# Fitting a helical minibinder to the sheet of a CopG family regulator

A lysine lends its positive charge to a patch of β-sheet otherwise dominated by hydrophobic residues and threonines. The patch belongs to the target, a CopG family transcriptional regulator from the Parcubacteria group, possibly represented by a single domain.

Target sequence: MDKVHLATITILIKDRQSHAKDVNQLLTDNGHLIMARLGVNVQKSCVEHCTGLITIAVEATATEISRLTKELDDLYGIVAKSSVVTD

Starting binder, 90 residues: SMSTKEKLEKAIKYLEKFKDMKPSEVDKEDFYELVNYLWSFLRDYGFDTEDAFKLAGLIVLLYYFYNKGNPEKFKIVIEEALKAAKKLAQ

This is the structural model for those sequences.
């Protein structure tokens, strides 16, 4: 039985106006893993092609964390990185 | 105006204050001030490094476990946030 970890995945979205839908779909599909989600406006005065940041907290196995992070990071214009808080 | 370094130092002071406290013992205004210093620091510092990504994630967990009132998880996340913030302050 795989151990469940507390982890975060931070998602940088280059041009969130164009790419946020794909991120949102992946997060919806994996909603059962997600404890919390926070969106942050990285560029205060940006109108178009703005960089967005989404941070999610997950409780999941190492495999689930790695898979979700890779699926996010493989999206065009997306950088996603995970950090395990508890081993 | 407060410098990037000063914002992080203020946040570290709050994290050290909270590390031996349960969520119920942490004043709501003090907690929000911590979170605001951390976000203000990150907006100045940027999100280009592993350490900045990690700190951003820990802010979400601080919100979550403060509001849940889970003392065990709150302590863990405060300690991880303190470690991450001190590393960024070096």
């Amino acid at each position: 039985m795989d151990k469940v970890h507390l982890a975060t995945i931070t998602i940088l979205i280059k041009d969130r106006q164009s790419h946020a839908k794909d991120v949102n779909q992946l997060l919806t599909d994996n909603g059962h893993l997600i404890m919390a989600r926070l969106g942050v406006n990285v560029q205060k005065s940006c109108v178009e092609h703005c960089t967005g940041l989404i941070t999610i907290a997950v409780e999941a196995t190492a495999t689930e964390i790695s898979r979700l992070t890779k699926e996010l990071d493989d999206l065009y214009g997306i950088v996603a990185k995970s950090s395990v808080v508890t081993d | 105006s407060m410098s990037t370094k000063e914002k992080l130092e203020k946040a570290i002071k709050y994290l050290e204050k909270f590390k031996d406290m349960k969520p119920s013992e942490v004043d709501k205004e003090d907690f929000y001030e911590l979170v605001n210093y951390l976000w203000s620091f990150l907006r100045d510092y940027g999100f280009d490094t592993e350490d900045a990504f990690k700190l951003a994630g820990l802010i979400v967990l601080l919100y979550y476990f403060y509001n849940k009132g889970n003392p065990e998880k709150f302590k863990i996340v405060i300690e991880e946030a303190l470690k991450a913030a001190k590393k960024l302050a070096q």

Every structure described here, and every gain, loss or tie, was calculated rather than measured. Each round mutated the working design, the best binder so far, and was judged against it.

At the start, binder helix 3 lay across the sheet, with E50 paired to that lysine, target K81. Helix 2 and the following loop covered target L38, V40, V42 and L53, while helix 4 lay near the target's C-terminus.

## Helices 3 and 4 against the sheet

Round 1 introduced E80N in binder helix 4, which left predicted binding essentially unchanged. Glutamate had only grazed target V85, and the shorter, neutral asparagine did the same. Binder V60 lost contact with target A36 without evident cost. The working design was kept.

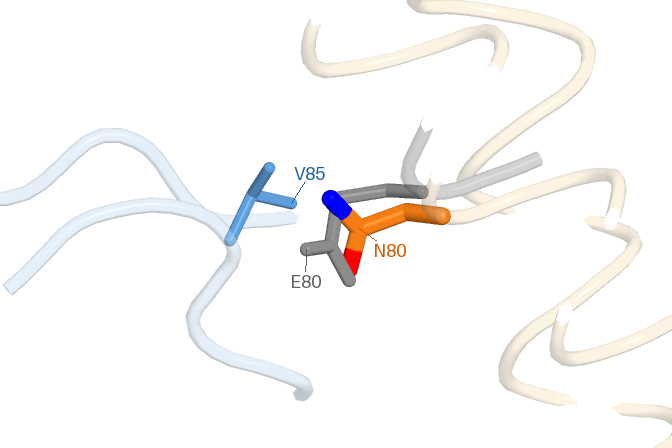
E80N beside target V85, with the old side chain in gray, the new one in orange and target residues in blue. Each close-up shows one of several predicted models, with close polar atoms joined by dashes; a bond that most other predictions lack is treated as absent in the text.

The combination E50F+G57N+I76N, in round 2, was strongly disfavored by the calculation. In helix 3, E50 had formed the salt bridge to target K81, and G57 had sat lightly over target T8, T10 and T55. In helix 4, I76 had rested on target T86. The mutant could not be docked reliably. Lost charge pairing, crowding at the glycine or lost hydrophobic contact could each have been responsible.

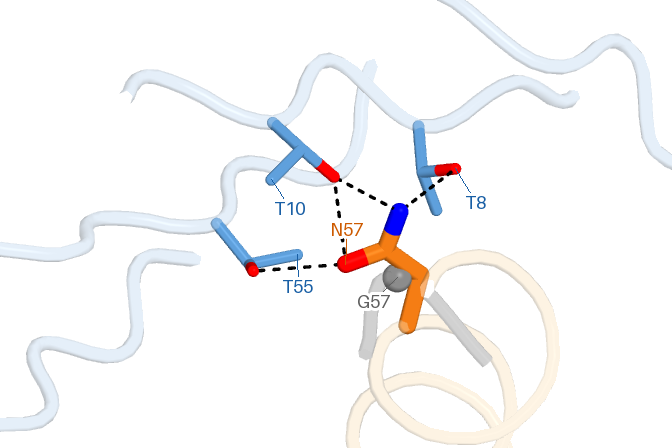
G57N with target T8, T10 and T55.

In round 3, E80K was predicted to improve binding. Where glutamate had merely brushed target V85, lysine packed against it and hydrogen-bonded to its backbone. A long chain ending in a donor probably reached a carbonyl that asparagine had been too short to use. K80 entered the working design.

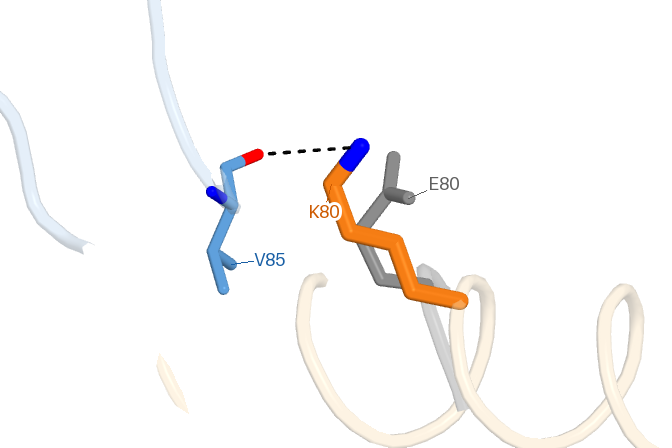
E80K next to target V85.

K80F followed in round 4, and the calculation disfavored it. Phenylalanine still lay against target V85 but could not make the hydrogen bond, supporting the idea that lysine's polar tip mattered. Elsewhere, binder K73 gained a salt bridge to target E59, but binder R43, V60 and L61 lost contacts with target N41, A36 and V85, respectively. Lysine stayed.

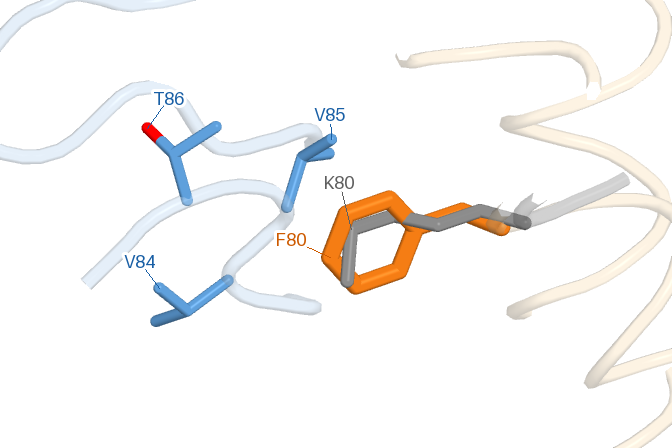
K80F with target V84, V85 and T86.

## Along helix 3

Round 5 tested V60Y, which was predicted to impair binding. Binder V60 had nestled among target A36, R37, L38 and T55. Tyrosine kept the latter two and reached V40, but binder W39 lost hold of target L38 and V40, and binder R43 lost its hydrogen bond to target N41. The large ring apparently displaced helix 2, and valine was retained.

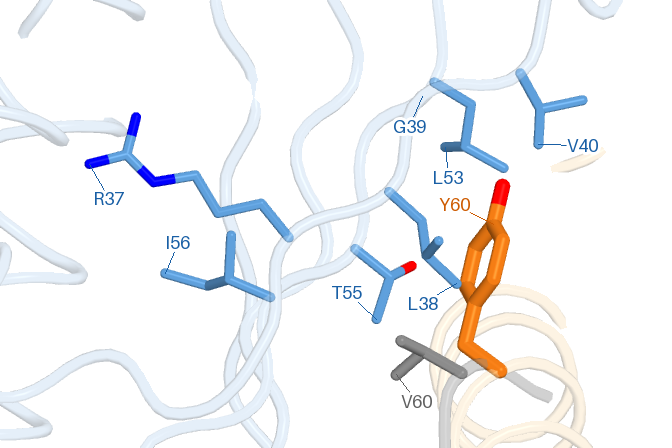
V60Y amid target R37, L38, G39, V40, L53, T55 and I56.

The calculation heavily disfavored F53W+A56S+L61S in round 6. Binder F53 had covered target T10 and K81, with a backbone hydrogen bond to T10. A56 had skimmed target T10, L53 and T55, and L61 had filled the space among target L6, T8, A57 and V85. No trustworthy complex emerged. Replacing a buried leucine with a small polar serine was a plausible cause, though the mutations could not be separated.

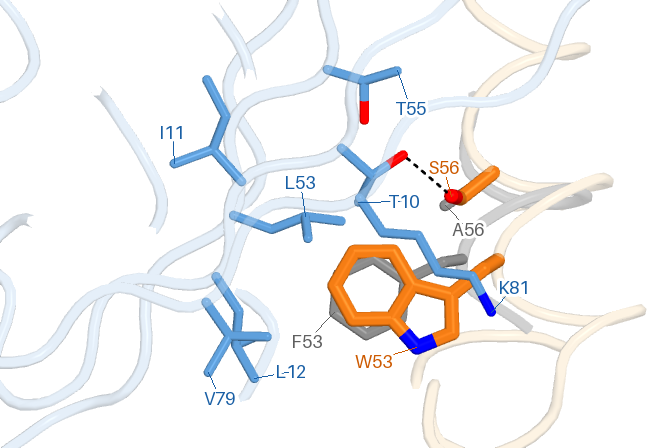
F53W+A56S with target T10, I11, L12, L53, T55, V79 and K81.

F65Q, in round 7, was predicted to impair binding severely. Binder F65, toward the end of helix 3, had leaned on target L6, and with glutamine the binding mode became uncertain. This single mutation suggested that the hydrophobic ring was important, whether for covering L6 or for supporting the binder's own fold.

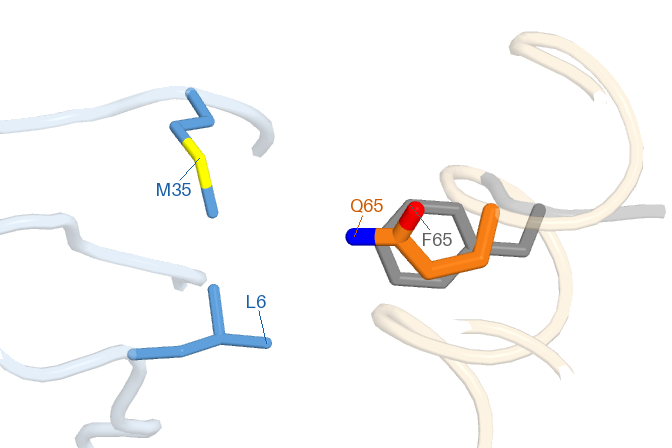
F65Q near target L6 and M35.

Round 8 made the isomeric mutation L61I, which the calculation disfavored. Isoleucine met the same target residues as leucine: L6, T8, A57 and V85. However, binder V60 slipped off target A36, and binder Y63 off target L38. Branching closer to the backbone may have shifted how the helix sat, so leucine remained.

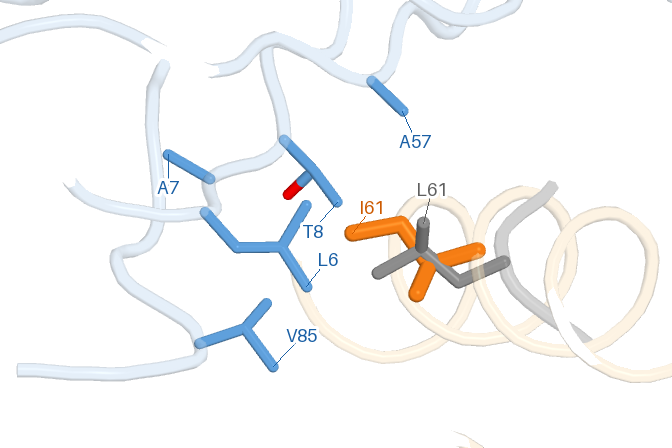
L61I among target L6, A7, T8, A57 and V85.

Predicted binding was impaired by A56M in round 9. Methionine turned alanine's glancing contacts with target T10 and L53 into close packing, but binder Y63 lost target L38. The gap under the helix was probably too shallow for a long side chain, and alanine was kept.

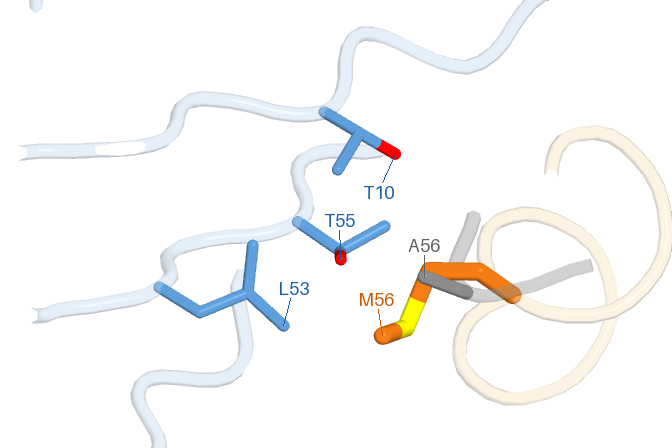
A56M facing target T10, L53 and T55.

In round 10, F53Y was strongly favored by the calculation. Tyrosine preserved the backbone hydrogen bond to target T10 and the packing on T10 and K81, while also engaging target L12 and V79. No hydrogen bond appeared for the added hydroxyl, so the gain may have come from a better-seated ring. Y53 joined the working design.

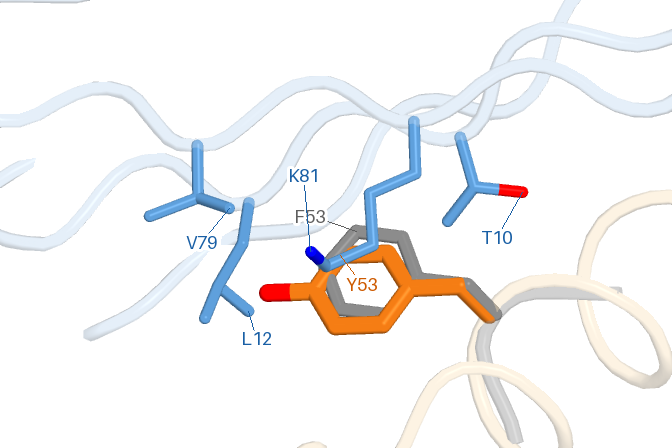
F53Y with target T10, L12, V79 and K81.

## Helix 4 and the helix 3 contacts

Round 11 placed V77P in helix 4, with no appreciable effect on predicted binding. Valine's faint contact with target V85 disappeared. Binder L58 and V60 gained target V85 and A57, respectively, while binder E50 lost target K81, salt bridge included, and Y53 lost target V79. Proline usually strains a helix, and the contacts did not clearly explain its tolerance here. It was not adopted.

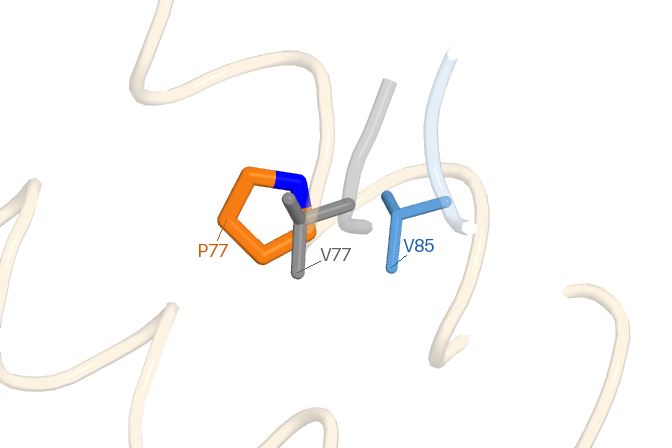
V77P near target V85.

The calculation was indifferent to V60I in round 12. Isoleucine kept valine's contacts with target A36, L38 and T55 and added R37 and I56, while binder L61 lost target A57. This position seemed to accept an extra carbon, though not a tyrosine ring. The working design kept valine.

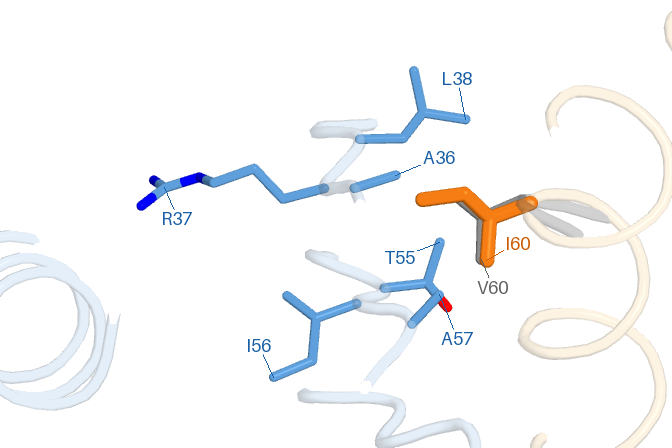
V60I with target A36, R37, L38, T55, I56 and A57.

E50D+K73M+A81S, in round 13, was predicted to improve binding. Aspartate held the salt bridge to target K81 but gave up glutamate's packing against it. In helix 4, M73 lightly touched target L6 and T86, where lysine had made no lasting contact, and binder position 81 stayed clear of the target as either alanine or serine. Binder I76 lost target T86. These contacts offered no clear explanation, and no mutation could be credited alone. All three were carried forward.

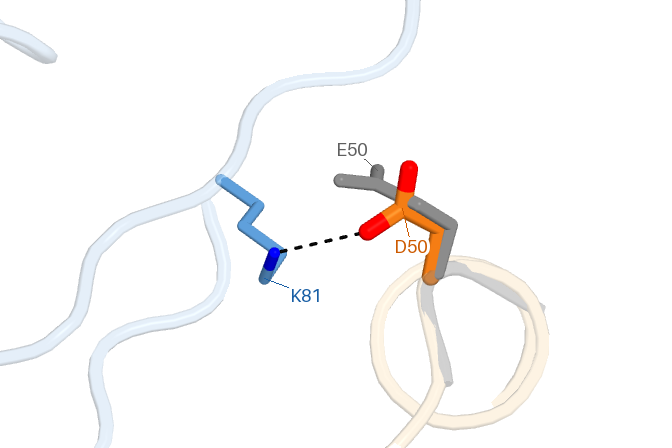
E50D opposite target K81.

## Helix 2 and its neighbors

Round 14 tried V35I in binder helix 2, and predicted binding hardly moved. Neither side chain made sustained contact with the target, consistent with a conservative mutation outside the interface. Valine stayed.

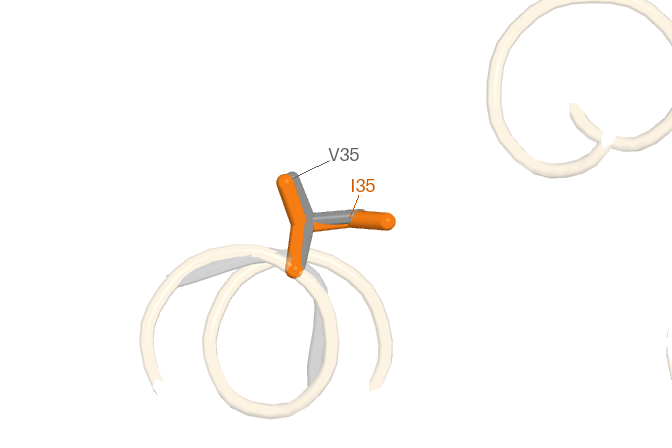
V35I, with no target residue close enough to be drawn.

W39F+D50N+A56R was sharply disfavored by the calculation in round 15. Binder W39 had spanned target L38, V40 and L53, whereas phenylalanine reached only L38. N50 replaced the salt bridge to target K81 with a hydrogen bond. R56, unlike alanine, pressed on target L53 and T55 and hydrogen-bonded to the backbone of L38. Meanwhile, binder R43 lost target N41 and V42, and binder F47 lost target L12. Crowding at position 56 would fit the methionine result, but was not isolated. The set was discarded.

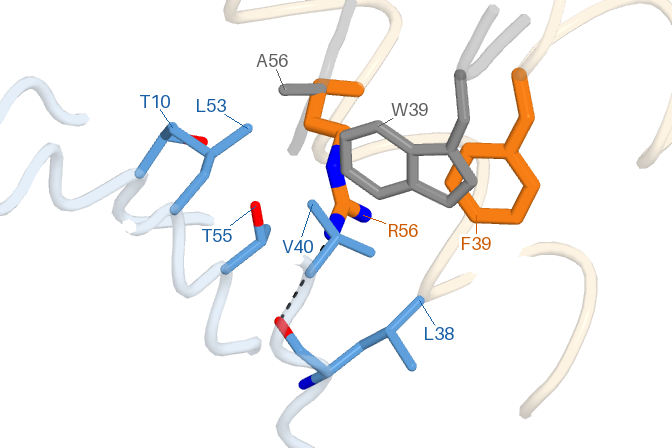
W39F+A56R with target T10, L38, V40, L53 and T55.

In round 16, W39I was neither favored nor disfavored by the calculation. Isoleucine retained only target V40 of tryptophan's partners. The large ring therefore seemed dispensable, hinting that the previous round's loss owed more to its other mutations. The working design kept tryptophan.

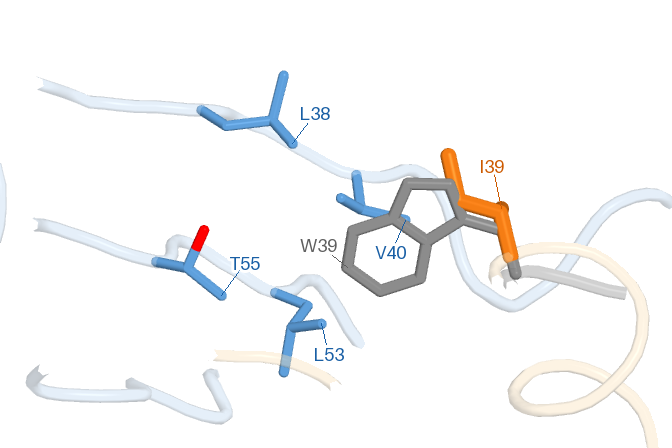
W39I with target L38, V40, L53 and T55.

## The assembled interface

The best design overall came from round 13 and carried E50D+F53Y+K73M+E80K+A81S. It was predicted to bind far better than the starting binder, with a confidently modelled interface.

Final sequence: SMSTKEKLEKAIKYLEKFKDMKPSEVDKEDFYELVNYLWSFLRDYGFDTDDAYKLAGLIVLLYYFYNKGNPEMFKIVIEKSLKAAKKLAQ

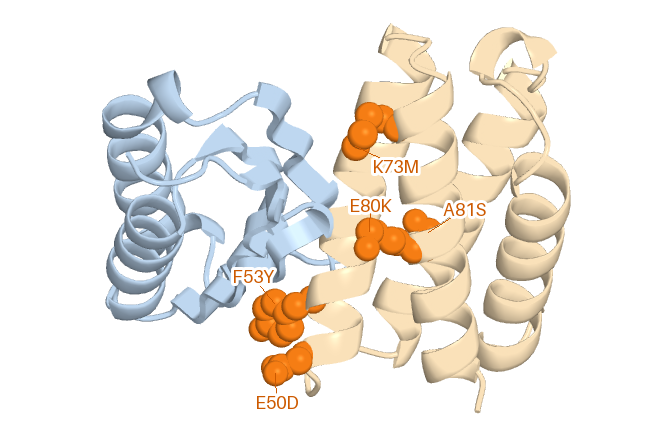
The whole final complex, with the target in pale blue, the binder in pale orange and side chains that differ from the start as orange spheres.

The predictions favored a helix lying close to the sheet and anchored by well-fitted side chains. On the binder, this meant tyrosine at 53 over target T10, L12, V79 and K81, valine or isoleucine at 60, leucine at 61, and phenylalanine at 65 against target L6. Between the anchors, small A56 and G57 appeared to allow close approach, with G57 making a backbone hydrogen bond to target T10.

At the edges, the calculation favored lysine at binder position 80, reaching the backbone of target V85. An acid at 50 complemented target K81, although that salt bridge was not shown to be essential. Binder position 39 accepted tryptophan or isoleucine over target V40. Binder R43, F47 and Y64 completed the interface but were never varied.

The predictions argued against bulk at binder positions 56 and 60, β-branching at 61, glutamine at 65 and phenylalanine at 80. A new local contact was a poor bargain when it came with losses elsewhere along the sheet.